Designing a nanobody against an ADF-H domain

A leucine on a helix of the target sat among several of the binder's side chains, with a methionine beside it and a glutamate about a turn away. This helix and the neighbouring loops formed the binding site on an ADF-H domain-containing protein from Bilateria, and the binder was a 113-residue nanobody. All structures and effects on binding here came from computer prediction, so they are plausible estimates and were never measured.

Target sequence: MSGNVNICEITDEVKQLLKDFRFRKVKDTAALILKVDREKQQIILDEQLDDTSIESLQENLPSHQPRFVVLSYKQEHKDGRISYPLCFIFLTPQDSHPELQLMYAGSKLALQKEADLSRAYEIRELDDFTEEWLLGKLGN

Starting nanobody: QVQLQESGGGLVQAGGSLRLSCAASGNSKYLKLIGWYRQAPGKEREFVAAILVNGETLYADSVKGRFTISRDNAKNTVYLQMNSLKPEDTAVYYCASGLGRYWGQGTQVTVSS

Predicted starting complex, target first:
């Protein structure tokens, strides 16, 4: 194996955003959309969404390029409990440029470790990113 | 800023093997990810395989299990081991870097039935 060579740097800005997001106390659905800056080979913020929905989040994601999504999802359980699971979602559309797919894939573990999230999911088509899909991953 | 040179193409019988090499030089920023593409006559260029400097790989479904991409970072050389070759693998094979910014001249692979 090659030495410890990082493909993309996680900027200090993104590190702080991930920390703030993990300790967020607002009772809503919120997300950070992160992308690779190809020229700088850095992971940077694409968009931050507060008080949003899975439908709106889907509308803010590209159909033909990868993205990372850090999601706090307001989950209303059948027994009336409300929780806010934190999810790390890797959107990697099959028709995105193969080298971009690989660059994102090679950055996933480092970013997931920085986000400190254990719920990690991969989705291969934007159209499959729905609230029903997410609830299936989370369970009841 | 980047030079890519393919070698190893040729004529081979179906079921045979070939190993392609891509010797790369230049700005290392654009050499962290190197890929192989191929183009058959009358068809669009298609992705075959790619490899990151850390060794992580991606393959097209059509070659998965038959082709292996590898790299020697000390030599800046990427290899494509092609096994169980089929006539459908006949194409000019190109190596590329910089997300399609730099391309080699191509090497012909011909698989006879």

Residues are numbered sequentially along each chain, without an antibody numbering scheme. At the start, binder L33 in CDR1 lay against target E99, L102 and M103. From CDR2, L52 met target I7 and L102, V53 met V5, and L58 met P98 and L102. Framework residues Y37 and F47 rested on target E99 and P98, respectively. In CDR3, L99 touched target R38, E99 and M103, while R101 formed a salt bridge with target E39. The backbone of binder K29 hydrogen-bonded to target Q41. A script chose the replacements, and each variant was built on the running best and compared with it.

(1) N54R replaced a CDR2 asparagine that only grazed target M1, V5, I7 and G106. Predicted binding was reduced, and the starting design remained the running best. The variant could not be placed on the target with confidence. A long, charged arginine may have been a poor match for this largely nonpolar edge of the site.

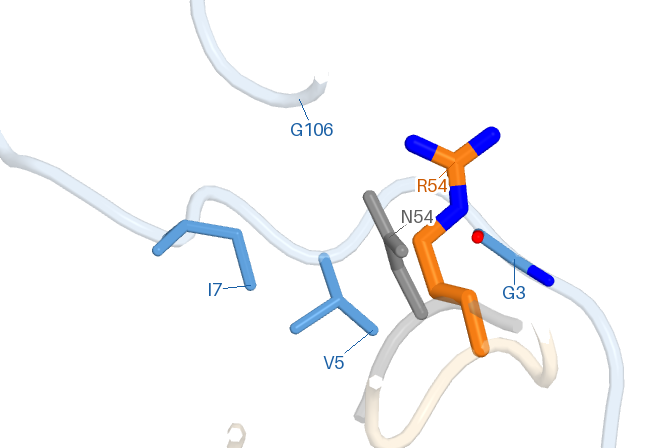
N54R is shown near target V5, I7 and G106, with the old side chain in gray, the new one in orange and target residues in blue. Only one of the repeated predictions is pictured each time, with dashes for its possible hydrogen bonds; only those that persist from model to model count as bonds in the text.

(2) G35L added a side chain at a CDR1 glycine that brushed target E99. The replacement was predicted to be harmless but offered no gain, so it was not kept. The leucine made no lasting contact with the target, which suggested that the extra bulk was tolerated without adding to the interface.

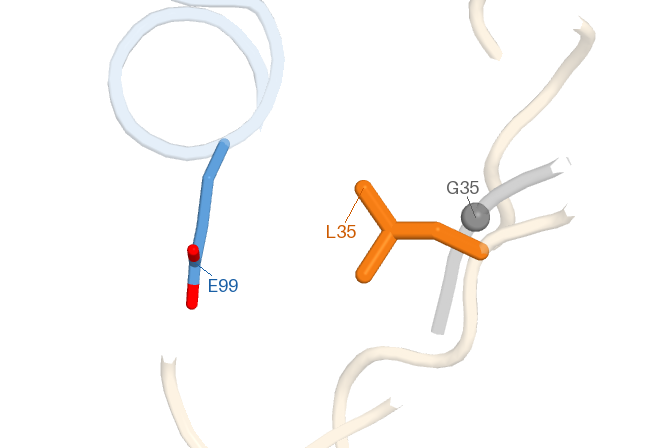
G35L is shown beside target E99.

(3) R101K exchanged one positive side chain for another in CDR3, where the arginine formed the salt bridge with target E39. Predicted binding was essentially unchanged, and the running best stayed the same. The lysine found no consistent partner on the target, so the bridge had probably contributed little. Exposed ion pairs often do, because water solvates the separated charges well.

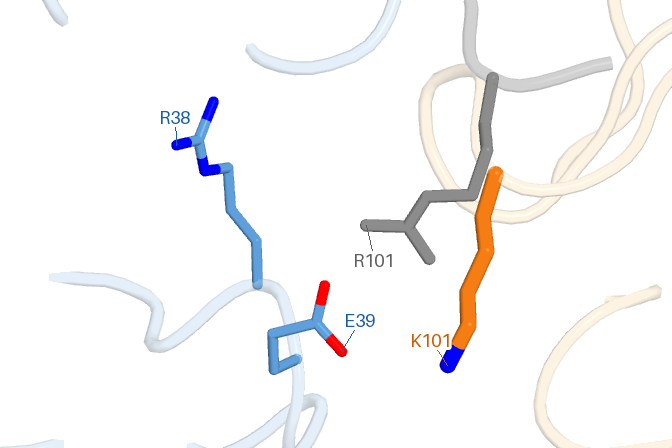
R101K is shown with target R38 and E39.

(4) L52M+R101D changed the CDR2 leucine lying against target I7 and L102, along with the arginine paired with target E39. The variant ranked lower and was dropped. Its position on the target was uncertain. Flexible methionine may have fitted less snugly than branched leucine, or aspartate may have been repelled by E39, but the two effects could not be separated.

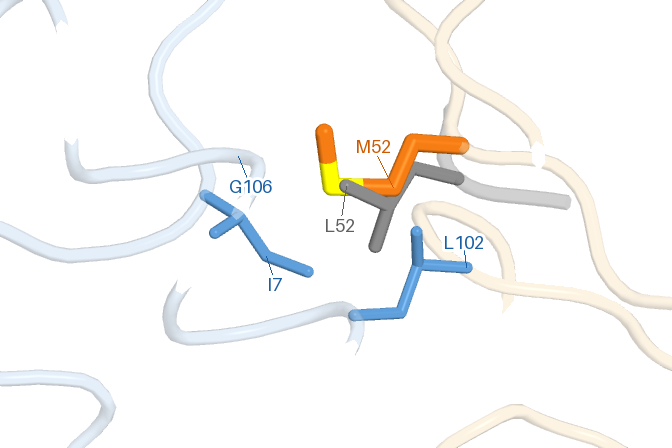
L52M is shown with target I7, L102 and G106.

(5) L33N put a polar side chain of similar size in place of the CDR1 leucine that touched target E99, L102 and M103. This was predicted to diminish binding sharply, and the leucine stayed. No reliable binding arrangement emerged. The likely reason was that L102 and M103 offer a greasy surface, against which an amide would lose its hydrogen bonds to water with little in return.

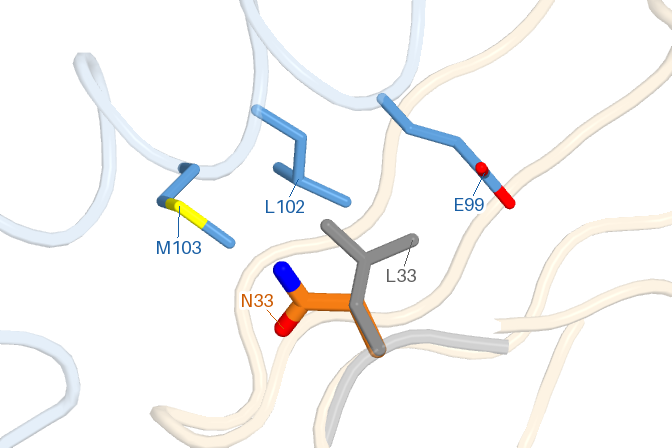
L33N, laid onto the earlier design's pose, is shown with target E99, L102 and M103.

(6) L99F enlarged the CDR3 residue that rested against target R38, E99 and M103. Predicted binding was improved, and this variant became the running best. The phenylalanine kept the same partners. Elsewhere, binder L58 picked up target Q101, while binder V53 lost touch with V5. A broad, flat ring probably covered the methionine and the nonpolar stems of the arginine and glutamate more fully than leucine had.

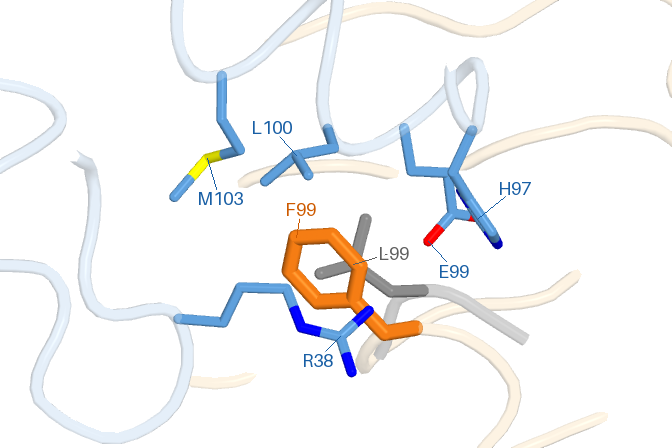
L99F is shown among target R38, H97, E99, L100 and M103.

(7) L52P+L58S replaced two CDR2 leucines, the first touching target I7 and L102 and the second touching P98, Q101 and L102. The result was expected to be a much weaker binder and was discarded. The prediction gave no dependable placement. Both replacements removed nonpolar surface around L102, and proline may also have distorted the backbone, though their shares of the loss were unknown.

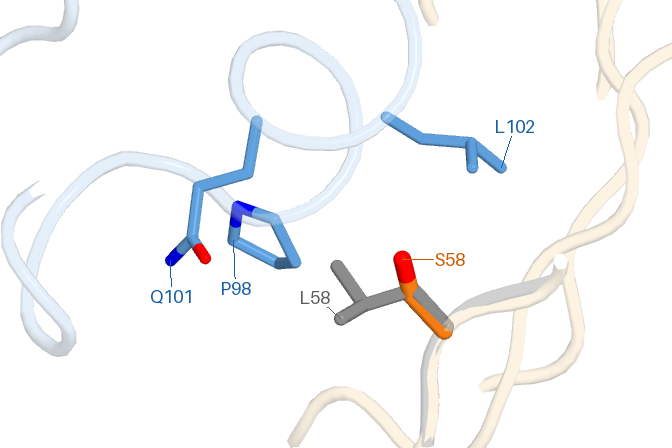
L58S, laid onto the earlier design's pose, is shown with target P98, Q101 and L102.

(8) E56M+R101E changed a CDR2 glutamate that only skimmed target L102, A105 and G106, and the CDR3 arginine, which in the running best no longer held a stable contact. The pair was predicted to boost binding greatly and was carried forward, alongside F99, as the new running best. Binder M56 settled against L102, A105 and G106, whereas E101 stayed clear of the target. Binder V53 regained target V5, while binder N54 and L58 lost contacts with I7 and Q101, respectively. Alanine and glycine leave a shallow, nonpolar patch on a helix, which should suit methionine better than a carboxylate. That made E56M the more plausible source of the gain, although neither replacement was tested alone.

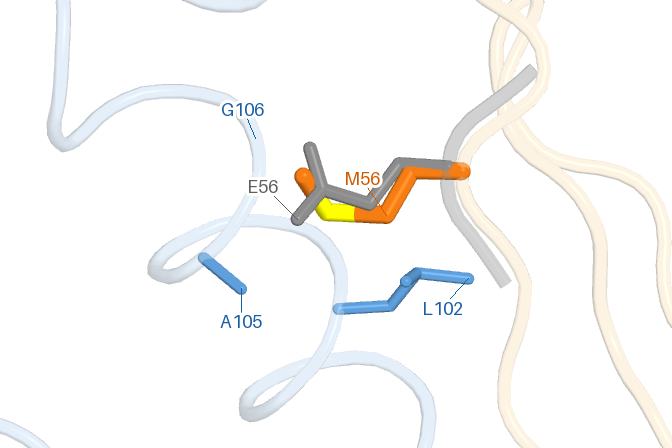
E56M is shown with target L102, A105 and G106.

(9) L33S+V53T introduced hydroxyl groups at the leucine touching target E99, L102 and M103 and at the CDR2 valine touching target V5. It ranked far lower, leaving the running best in place. The nanobody moved on the target, with S33 reaching only E99 and T53 just brushing I7. Binder K29 no longer lay against Q41, K32 lost its hydrogen bond to the N6 backbone, and L58 came away from L102. Given the result for L33N, the loss of the leucine could have been enough, but threonine may have contributed.

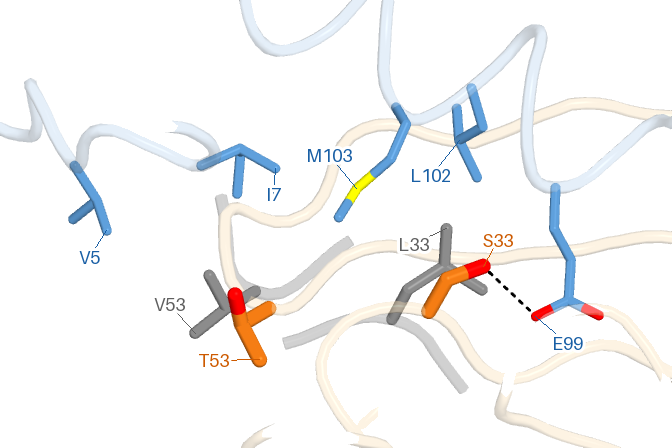
L33S+V53T is shown with target V5, I7, E99, L102 and M103.

(10) L33M+F99K altered the same CDR1 leucine together with the CDR3 phenylalanine, which by then touched target R38, E99, L100 and M103. The combination was predicted to be very harmful and was not adopted. The variant had no convincing position on the target. Lysine removed the ring and probably brought a positive charge near R38. Methionine preserved the nonpolar character of position 33, but this pairing could not show whether it would be tolerated alone.

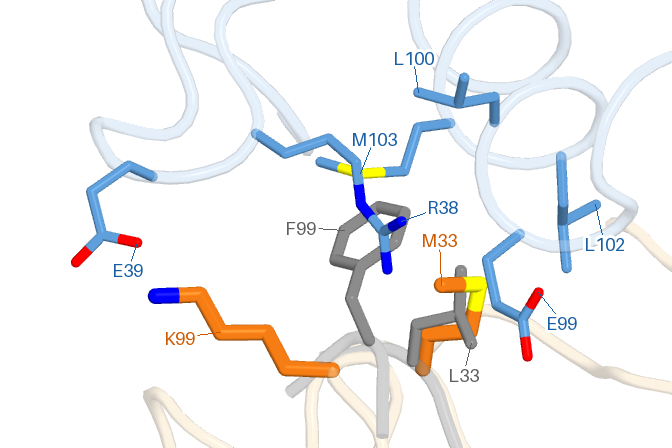
L33M+F99K is shown with target R38, E99, L100, L102 and M103.

(11) I51F+M56F placed aromatic rings in CDR2, at an isoleucine that barely reached target L102 and at the methionine lying over L102, A105 and G106. Predicted binding was greatly reduced, so the running best was retained. The complex could not be modelled confidently. A rigid ring at 56 may have been unable to follow the helix surface. Position 51 also usually points into a nanobody's own core, where extra bulk could have displaced the loop.

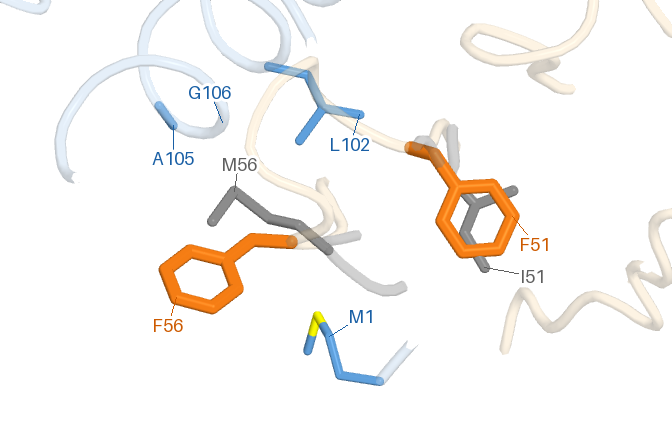
I51F+M56F, laid onto the earlier design's pose, is shown with target M1, L102, A105 and G106.

(12) L33K put a positive charge at the leucine that contacted target E99, L102 and M103. The variant was expected to be a far weaker binder and was set aside. It yielded no trustworthy placement. Although lysine could in principle pair with E99, the cost of holding a charge against L102 and M103 probably outweighed any attraction.

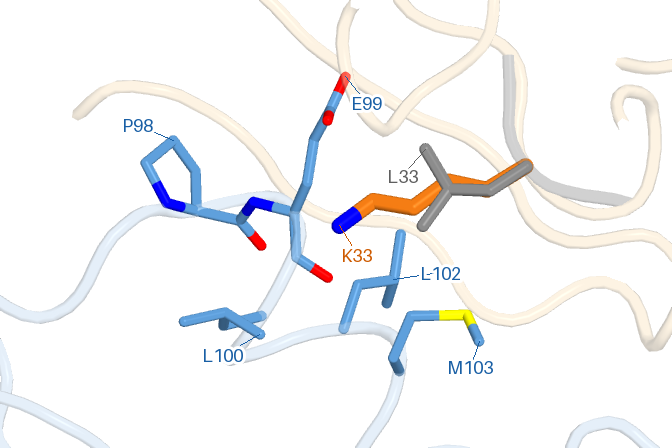
L33K, laid onto the earlier design's pose, is shown with target P98, E99, L102 and M103.

(13) K32A+L33G trimmed adjacent CDR1 residues. Binder K32 hydrogen-bonded to target Q41 and to the backbone of N6 and I7, while L33 covered E99, L102 and M103. This variant ranked much lower and was not kept. How it would sit on the target was unclear. It had given up both a polar anchor and a nonpolar contact, so the value of K32 itself remained unresolved.

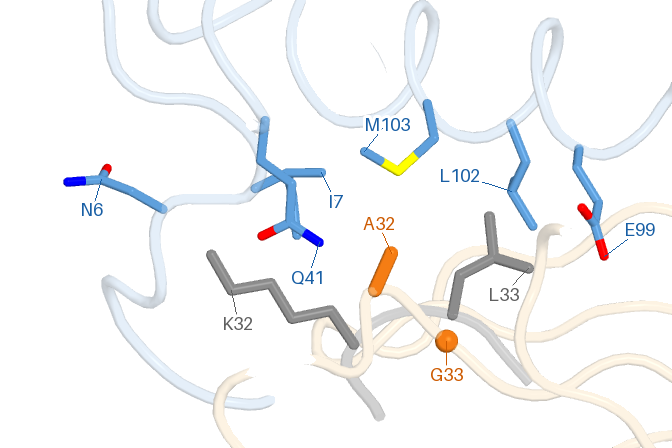
K32A+L33G, laid onto the earlier design's pose, is shown with target N6, I7, Q41, E99, L102 and M103.

(14) L33R substituted arginine for the leucine against target E99, L102 and M103. The replacement was predicted to diminish binding severely, and L33 was retained. Again, no binding arrangement was well supported. Arginine can form a strong salt bridge with glutamate, but as with asparagine and lysine, a polar group seemed ill suited to this mostly hydrophobic spot.

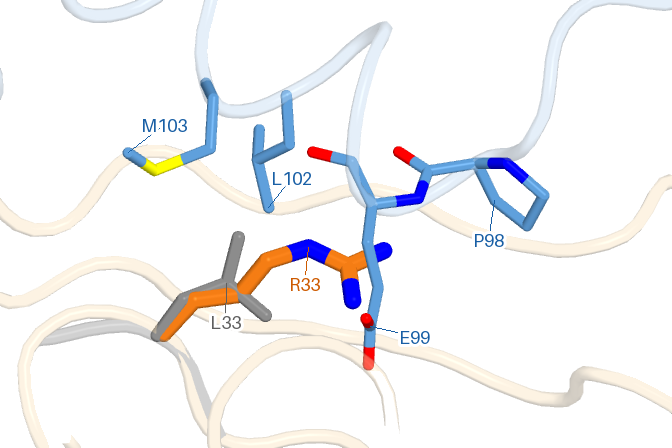
L33R, laid onto the earlier design's pose, is shown with target P98, E99, L102 and M103.

(15) K29Q+I51Y changed a CDR1 lysine and the isoleucine at the margin of target L102. The lysine hydrogen-bonded to the backbone of target E39, lay against Q41 and bonded to Q41 through its own backbone. Predicted binding fell steeply, and the running best stood. The variant could not be positioned reliably. Glutamine may have weakened the link to E39. However, this variant and I51F+M56F both put an aromatic ring at 51, so crowding there was also plausible.

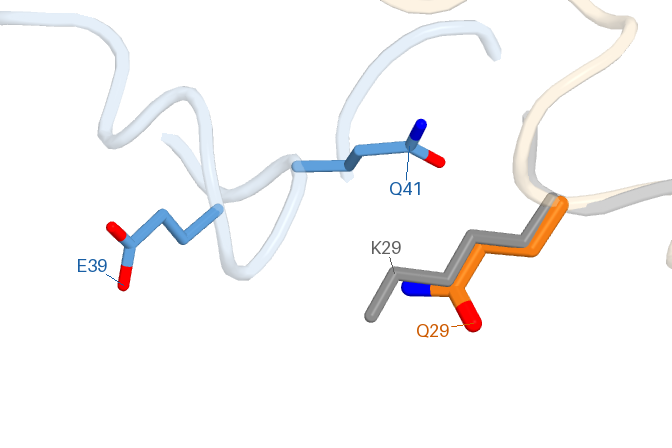
K29Q, laid onto the earlier design's pose, is shown with target E39 and Q41.

(16) F99L restored the original CDR3 leucine in place of the phenylalanine touching target R38, E99, L100 and M103. The reversal was predicted to be very harmful, so F99 stayed. Leucine still met R38, E99 and M103 but did not reach L100, and binder L33 lost its contact with M103. This isolated the benefit of the ring and suggested that it also helped seat L33 against the helix.

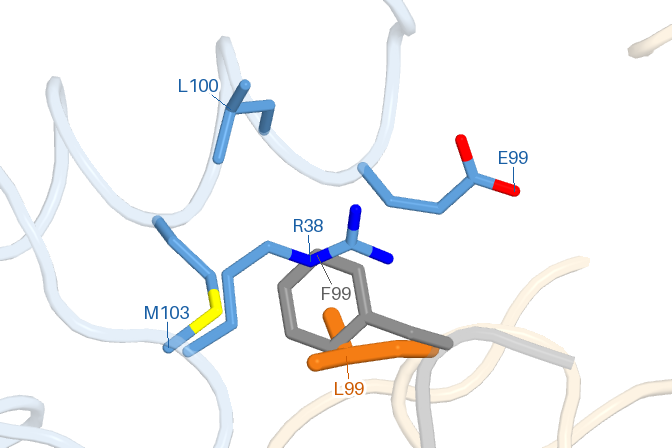
F99L is shown with target R38, E99, L100 and M103.

The best design overall was variant 8, carrying E56M+L99F+R101E. It ranked far higher than the starting nanobody, although its predicted interface was only moderately confident.

Final nanobody: QVQLQESGGGLVQAGGSLRLSCAASGNSKYLKLIGWYRQAPGKEREFVAAILVNGMTLYADSVKGRFTISRDNAKNTVYLQMNSLKPEDTAVYYCASGFGEYWGQGTQVTVSS

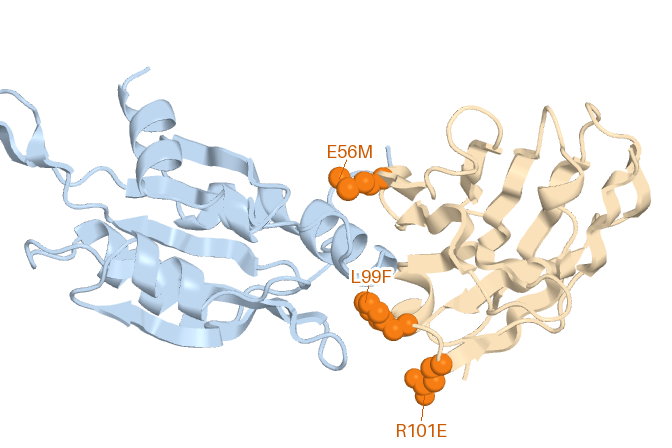
The whole final complex is shown with the target in pale blue, the binder in pale orange and the side chains that differ from the start as orange spheres.

For this target, the predictions favored close nonpolar coverage of the helix around L102 and M103. The clearest preferences were for leucine at binder position 33 and phenylalanine at 99. Methionine at 56 appeared to suit the patch at target A105 and G106, though it arrived together with E101. Binder L52, V53 and L58 extended the hydrophobic surface over target V5, I7, P98 and L102, but were only changed in paired replacements. Around this core, binder K29 and K32 hydrogen-bonded to target N6, I7, E39 and Q41, while framework Y37 hydrogen-bonded to E99 and F47 rested on P98.

The predictions disfavored polar or charged side chains at binder position 33, despite the nearby target glutamate, as well as arginine at 54 and a return to leucine at 99. Aromatic rings at 51 were also suspect, on evidence from paired replacements alone. Leucine at 35 added nothing, and the salt bridge from 101 appeared dispensable.